# Side-chain substitutions in a nanobody designed against a DUF190 protein

The target was a bacterial DUF190 domain-containing protein.

Target sequence: MDGAFLRFYVHEGDRLHGKPAWEWLLARANELGIRGGSAFRAMAGFGQHRVLHEDRFFELAGTLTVEVEFIVDDAEAQRLLDIVAQEKLRVFYARIPASFGVIEG

Starting nanobody, numbered sequentially along the chain: QVQLVESGGGLVQAGGSLRLSCAASGFTYPIDIMRWYRQAPGKEREWVAAIYVSDGATYYADSVKGRFTISRDNAKNTVYLQMNSLKPEDTAVYYCNVRTRRRDGDTDDYWGQGTQVTVSA

This is the structural model for those sequences.
């Protein structure tokens, strides 16, 4: 089956509809019938707007990136992106063409 | 027993129109998405259009956007594909696909046998 590997990058402290953005995104995808998704908390990172610095003594809640990932067909990818686009949160994402399937036992 | 029966295929000249239908029956779980795919000889099957049952939202592949329209009849579990301004490159076997979804989120896909569409120059 052809589709995409869909990856969203949100901040740990970003919130949507009263919950963390990564949690909202997983729940919303599940409601749309997407079969699975995963959220991965970055241990460290930077983006285009980040200044390199050494801050060894503080871990600030909400400053780290959470990657939220799905394997989807093309209709699912378009629908989820449309739903996220309706929110007031600026979200970087990648849509990577992919072939995928289930190996039957 | 689940059944998907496509109809409406045929031979048409470039610039012409066809309307495909897919009648869906025998499903145990609610239908979540109804879709059309197509496969030309020697090529991989490609997605064409989708309609979500919950809110009627529609989505299209770039190659058919503006020319094809997907719609459905809730009372009959039937999905349609109106194909206008047909081109020779639209020649393919067109397949209906239906996805069902359980309350726990588990999904299953079902495929029809296909209907041939041939667009002559």
């Amino acid at each position: 089956m052809d589709g995409a590997f869909l990856r969203f990058y949100v901040h740990e402290g970003d919130r949507l509809h009263g919950k963390p953005a990564w949690e909202w995104l997983l729940a919303r995808a599940n409601e749309l019938g997407i079969r699975g998704g995963s959220a991965f908390r970055a241990m460290a990172g930077f983006g285009q707007h980040r200044v390199l610095h050494e801050d060894r003594f503080f871990e600030l809640a909400g400053t780290l990136t959470v990657e939220v990932e799905f394997i989807v067909d093309d209709a699912e990818a378009q629908r989820l992106l449309d739903i996220v686009a309706q929110e007031k949160l600026r979200v970087f994402y990648a849509r990577i063409p992919a072939s995928f399937g289930v190996i039957e036992g | 027993q689940v059944q998907l029966v496509e109809s409406g295929g045929g031979l048409v000249q470039a610039g012409g129109s066809l309307r495909l239908s897919c009648a869906a029956s025998g499903f145990t779980y609610p239908i979540d998405i109804m879709r059309w795919y197509r496969q030309a000889p020697g090529k991989e099957r490609e997605w064409v259009a989708a309609i979500y049952v919950s809110d009627g939202a529609t989505y299209y592949a770039d190659s058919v956007k503006g020319r094809f329209t997907i719609s459905r009849d809730n009372a009959k579990n039937t999905v349609y594909l109106q194909m206008n301004s047909l081109k020779p490159e639209d020649t393919a076997v067109y397949y209906c696909n239906v996805r069902t979804r359980r309350r726990d989120g588990d999904t299953d896909d079902y495929w029809g046998q296909g209907t041939q569409v041939t667009v002559s120059a």

All structures and binding outcomes here were computed, and none was measured.

## Round 1: R to E at position 35

Changing R to E at position 35, in the binder's CDR1, was predicted to destabilize the complex. The arginine had formed a salt bridge with D73, in a target loop. Glutamate reversed the charge, probably turning attraction into repulsion, and the variant could not be placed reliably on the target. The starting sequence remained the working design.

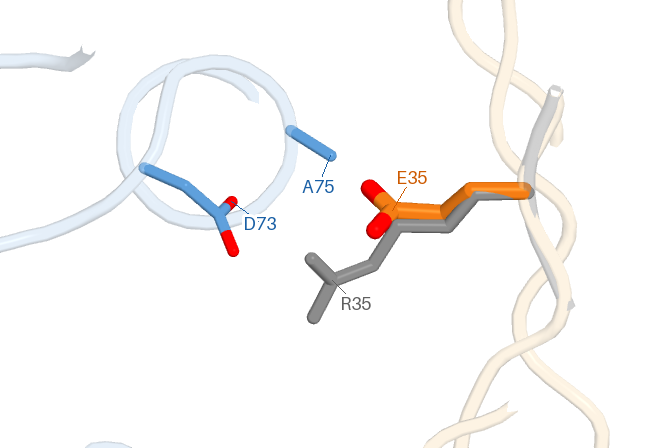
R to E at binder position 35, laid onto the earlier pose near target D73 and A75, with the old side chain gray, the new one orange and target residues blue. Here and below, any dashes link polar atoms that lie close in one sampled model; some don't hold up in repeat predictions, and the text doesn't count them.

## Round 2: R to E at position 35, Y to V at position 59

With R to E at position 35 and Y to V at position 59, the nanobody was predicted to bind more weakly. Binder Y59, in CDR2, had rested against Q78 and R79 on a target helix, a surface the shorter valine might struggle to reach. No dependable pose emerged, and because the charge reversal was unfavorable alone, valine's share was unknown. Neither substitution was kept.

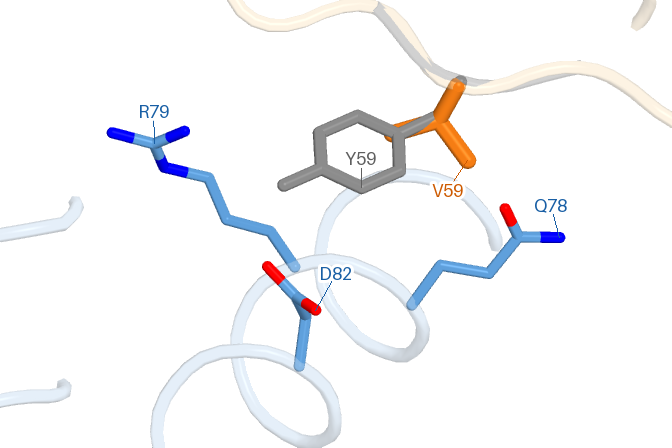
Y to V at binder position 59, laid onto the earlier pose beside target Q78, R79 and D82.

## Round 3: R to H at position 99

A less stable complex was predicted for R to H at position 99, in CDR3. Binder R99 had made a salt bridge with the target's helical E76. Histidine is shorter and mostly uncharged at neutral pH, so it probably could not replace that pairing. The variant's placement was uncertain, and arginine stayed.

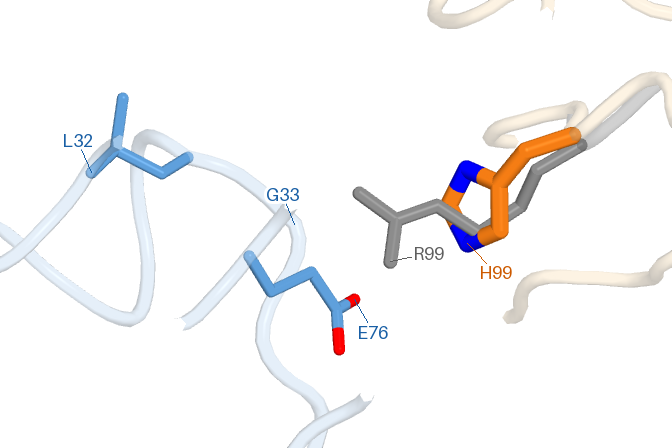
R to H at binder position 99, with target L32, G33 and E76.

## Round 4: Y to W at position 52, D to Y at position 109

Together, Y to W at position 52 and D to Y at position 109 were predicted to stabilize the complex. In CDR2, Y52 had packed against target R79, whereas the broader tryptophan also reached target L32 and E76. In CDR3, D109 had only grazed target M1; tyrosine packed against it and hydrogen-bonded to target D73. Binder Y59 also gained packing and a hydrogen bond with target D82.

Wider aromatic coverage and one less negative charge facing an acidic region were both plausible causes, but their effects could not be separated. This variant became the working design.

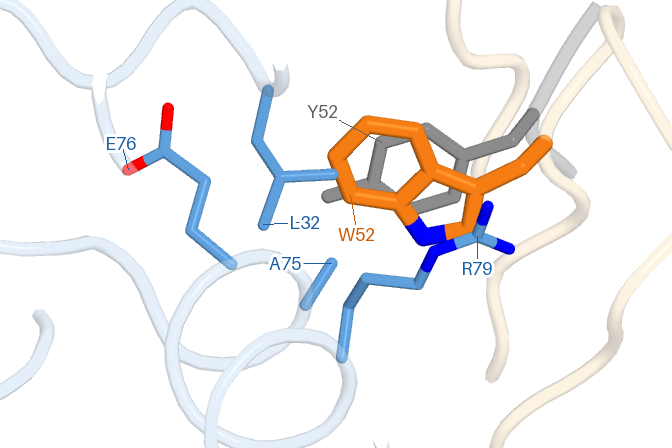
Y to W at binder position 52, with target L32, A75, E76 and R79.

## Round 5: R to E at position 35, A to G at position 57

Combining R to E at position 35 with A to G at position 57 was predicted to destabilize the complex greatly. Binder A57, in CDR2, had only brushed target R79, though glycine can also loosen a backbone. The arginine that paired with target D73 was again missing, and no trustworthy pose was found. Glycine's own effect was unresolved, and both substitutions were dropped.

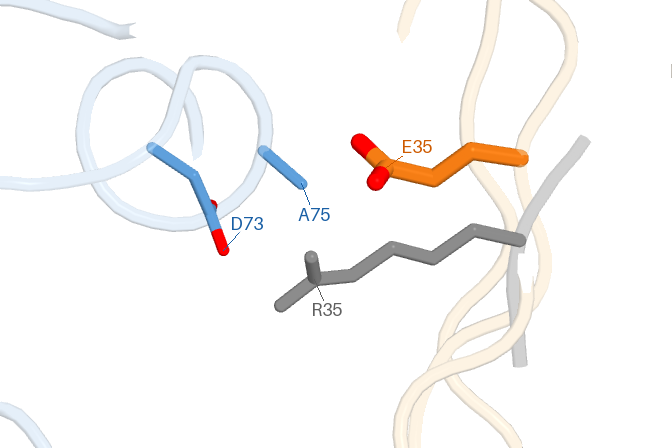
R to E at binder position 35, with target D73 and A75.

## Round 6: R to E at position 35, T to S at position 107

The variant carrying R to E at position 35 and T to S at position 107 was predicted to bind far more weakly. Binder T107, in CDR3, had hydrogen-bonded to the target's own R35 through both backbone and side chain. Serine retains a hydroxyl, so losing the salt bridge to target D73 seemed the likelier cause, though no reliable pose was available to check. The working design was unchanged.

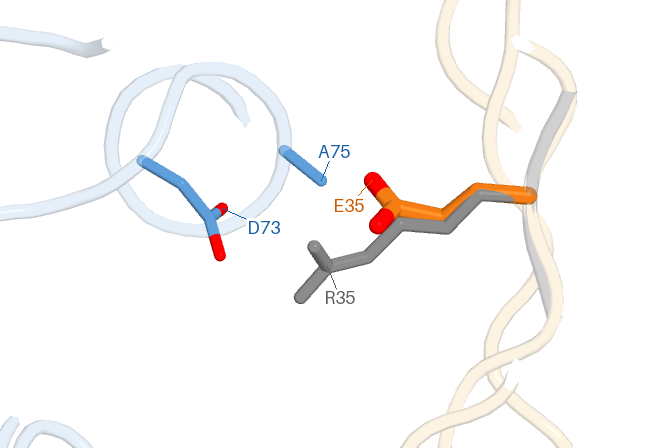
R to E at binder position 35, laid onto the earlier pose next to target D73 and A75.

## Round 7: S to D at position 54

Changing S to D at position 54, in CDR2, left predicted binding about the same. Serine had made slight contact with target R79, and aspartate formed a salt bridge with it. Binder D55 already paired with that arginine, so another acid may have gained too little to repay the cost of shedding water. The substitution was not carried forward.

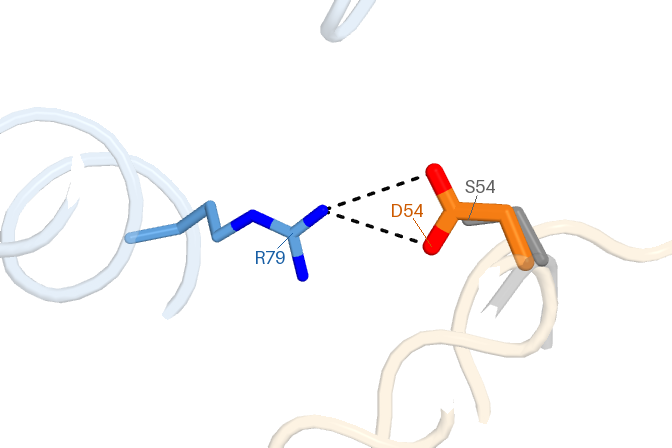
S to D at binder position 54, with target R79.

## Round 8: W to L at position 52, Y to N at position 59

A large loss of stability was predicted for W to L at position 52 with Y to N at position 59. Binder W52 had covered target L32, E76 and R79, while Y59 lay along target Q78, R79 and D82 and hydrogen-bonded to D82. The smaller replacements probably could not cover this helical face, although neither could be blamed individually. The variant had no convincing pose and was discarded.

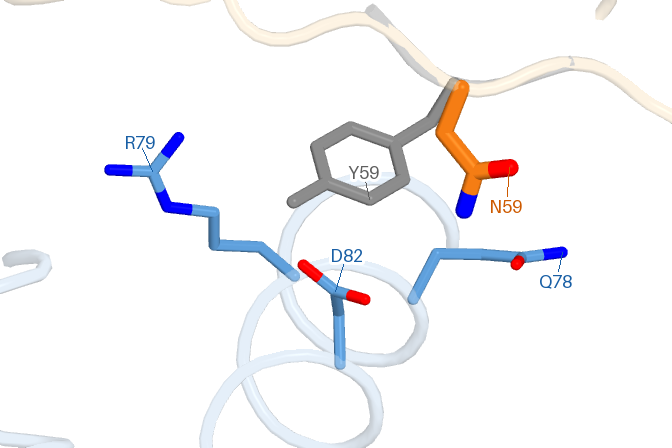
Y to N at binder position 59, laid onto the earlier pose by target Q78, R79 and D82.

## Round 9: Y to W at position 59

With Y to W at position 59, the nanobody was predicted to bind more weakly. Tryptophan preserved the packing against target Q78, R79 and D82 and the hydrogen bond to D82. Elsewhere, binder W52 traded packing on target L32 for a hydrogen bond to its backbone and packing on A75, while binder R101 lost its bond to the backbone of target E31. These mixed changes did not clearly explain the result. Tyrosine stayed.

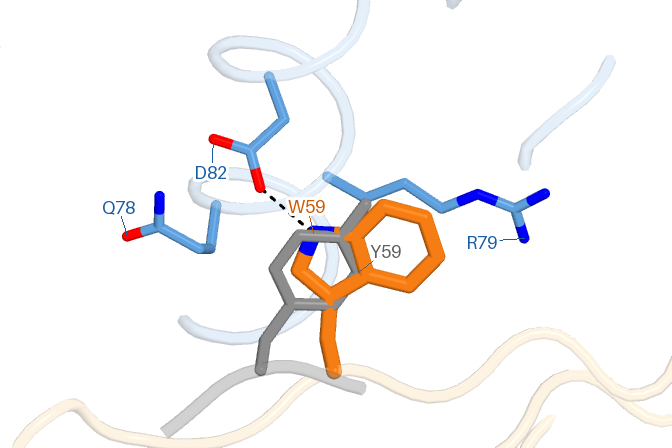
Y to W at binder position 59, with target Q78, R79 and D82.

## Round 10: R to P at position 35

The substitution R to P at position 35 was predicted to destabilize the complex. Proline made no lasting contact with the target, so the salt bridge to D73 disappeared, and binder Y59 switched its hydrogen bond from target D82 to R79. Proline may also have strained the backbone, but the loss it shared with glutamate was the positive charge, suggesting that this pairing mattered. Arginine was retained.

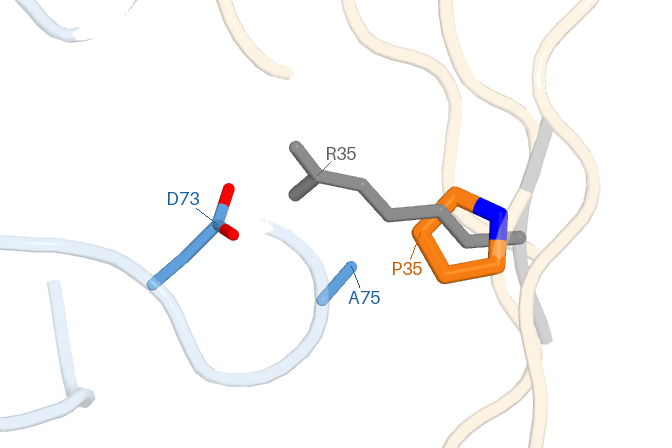
R to P at binder position 35, with target D73 and A75.

## Round 11: A to M at position 50, R to I at position 99

Much weaker binding was predicted for A to M at position 50 with R to I at position 99. Binder A50, in CDR2, had lightly touched target A75, and methionine may have crowded that spot. Binder R99 had paired with target E76, packed against G33 and hydrogen-bonded to the backbone of L32 and G33. An isoleucine side chain offers neither charge nor hydrogen bonds. The pose was unreliable and either substitution could have contributed; both were dropped.

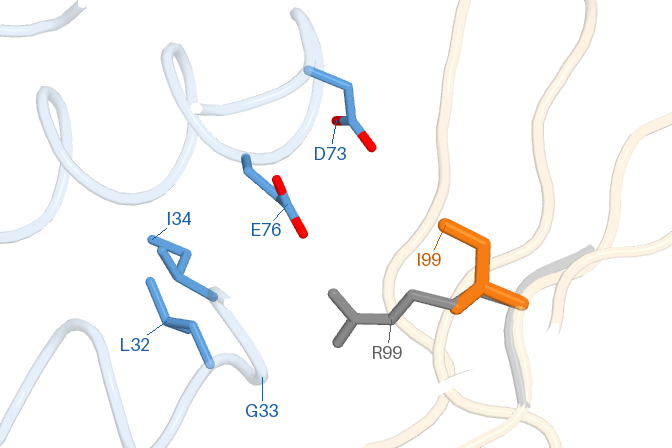
R to I at binder position 99, laid onto the earlier pose among target L32, G33, I34, D73 and E76.

## Round 12: W to F at position 52

On its own, W to F at position 52 was predicted to destabilize the complex severely. Tryptophan had spanned target L32, E76 and R79, while the phenylalanine variant could not be positioned with confidence. Phenylalanine is smaller and lacks the polar group of either tryptophan or the original tyrosine, so an aromatic ring alone seemed insufficient on this partly charged surface. Tryptophan stayed.

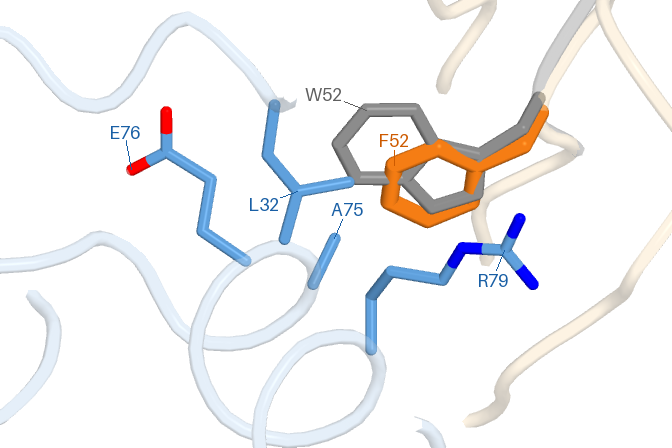
W to F at binder position 52, with target L32, A75, E76 and R79.

## Round 13: S to F at position 54, T to S at position 107

The nanobody with S to F at position 54 and T to S at position 107 was predicted to bind more tightly. Like the serine before it, F54 only grazed target R79, though it also brushed target E31. Binder S107 kept the backbone hydrogen bond to target R35 but lost the side-chain bond.

Elsewhere, binder W52 gained packing on target A75 and a hydrogen bond to the backbone of L32, and the backbone of binder Y60 bonded to target Q78. Binder R101 and Y109 lost their bonds to target E31 and D73, respectively. The benefit may have come from a subtle reseating of the interface, with neither substitution isolated. The pair entered the working design.

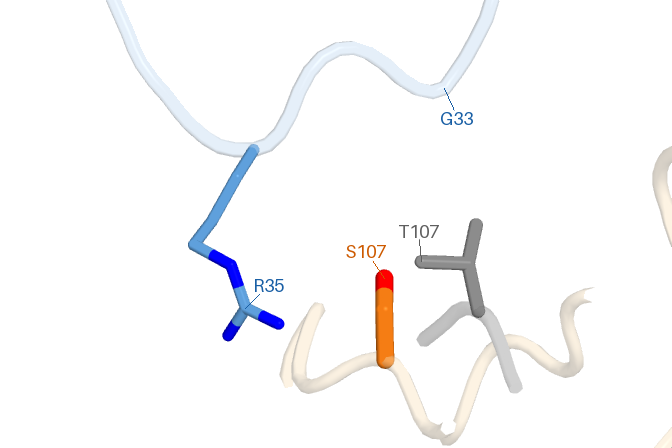
T to S at binder position 107, with target G33 and R35.

## Round 14: R to E at position 35, R to H at position 99

Pairing R to E at position 35 with R to H at position 99 was predicted to leave the complex far less stable. These binder arginines had formed the salt bridges to target D73 and E76, and each substitution had been unfavorable alone. Together they probably removed much of the attraction to this acidic patch. No credible pose resulted, and both arginines were kept.

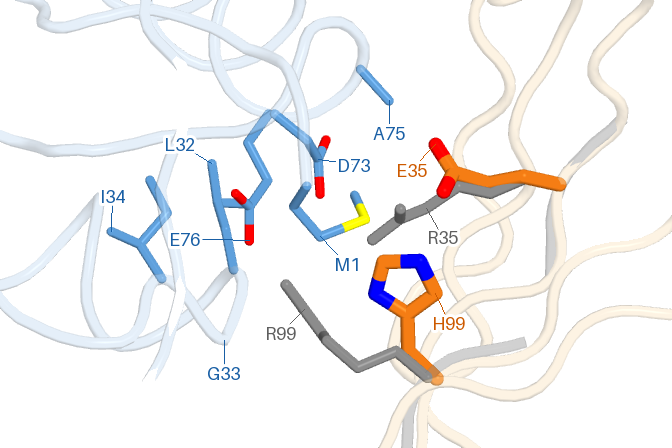
R to H at binder position 99 and R to E at position 35, laid onto the earlier pose with target M1, L32, G33, I34, D73, A75 and E76.

## Round 15: D to N at position 32

A more stable complex was predicted for D to N at position 32, in CDR1. Aspartate had scarcely reached target G33, whereas asparagine hydrogen-bonded to the backbone of target L32. An amide can donate a hydrogen bond to a carbonyl, which a charged carboxylate cannot, and removing a negative charge may also have helped.

Binder Y37 gained packing on target M1, and Y109 recovered its bond to target D73, although binder W52 and R99 gave up some contact around target L32 and G33. Asparagine joined the working design.

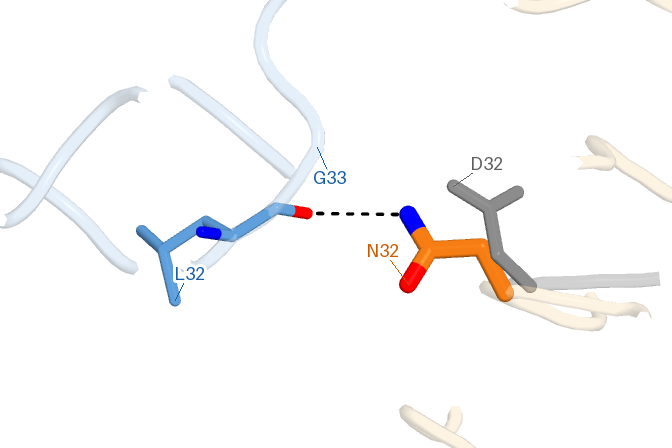
D to N at binder position 32, with target L32 and G33.

## Round 16: Y to I at position 59, D to W at position 106

With Y to I at position 59 and D to W at position 106, the nanobody was predicted to bind much more weakly. Isoleucine still packed against target Q78 and R79 but lost both the packing and the hydrogen bond with D82. In CDR3, D106 had made no persistent contact, while tryptophan lay against target R35 and V102.

In the framework, binder W47 lost contact with target D74 and Q78, and Y37 left target M1. The new packing apparently did not offset these losses, though the cost could not be assigned to either substitution. Both were discarded.

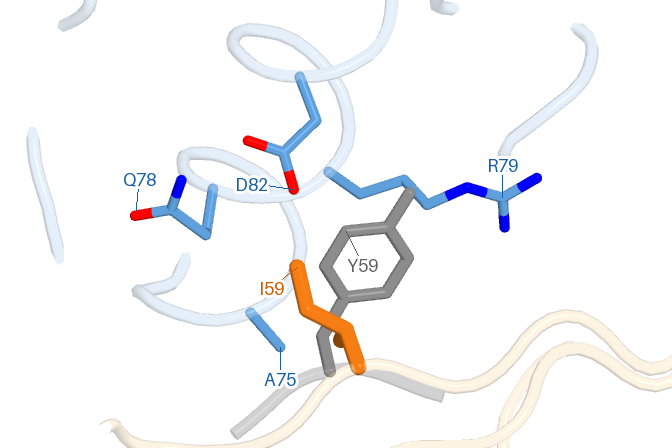
Y to I at binder position 59, with target A75, Q78, R79 and D82.

## What the predictions favor at this target

The best design came from round 15. It carried D to N at position 32, Y to W at 52, S to F at 54, T to S at 107 and D to Y at 109. It was predicted to bind far more tightly than the starting nanobody, with moderate confidence in the modelled interface.

Final sequence: QVQLVESGGGLVQAGGSLRLSCAASGFTYPINIMRWYRQAPGKEREWVAAIWVFDGATYYADSVKGRFTISRDNAKNTVYLQMNSLKPEDTAVYYCNVRTRRRDGDSDYYWGQGTQVTVSA

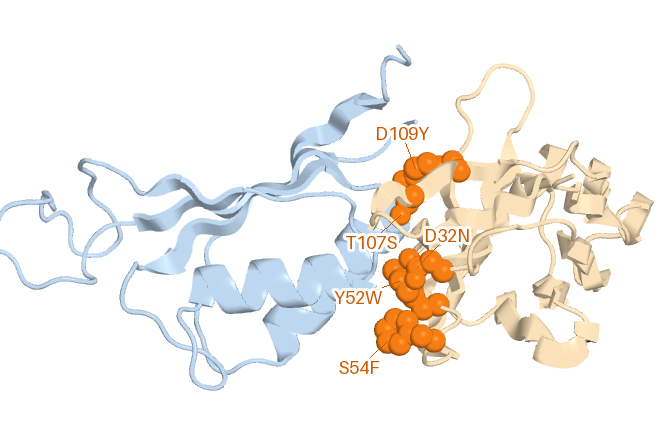
The whole final complex, with the target pale blue, the binder pale orange and side chains that differ from the start as orange spheres.

The predictions favored arginine at binder positions 35 and 99, facing target D73 and E76. Along the target helix, they favored large aromatics with a polar group: W52 over A75, E76 and R79, and Y59 reaching D82. At the binder's position 32, a neutral hydrogen-bond donor suited the backbone of target L32.

Binder W47 on the helix, D55 paired with target R79, and Y37, Y109 and W111 around target M1 also supported the modelled interface, though none was tested alone. The individual value of binder F54 and S107 was likewise unresolved.

Another acid beside target R79 brought no predicted gain. The changes to avoid, on these predictions, were removing either key arginine, shrinking W52 and replacing Y59, even with a larger ring.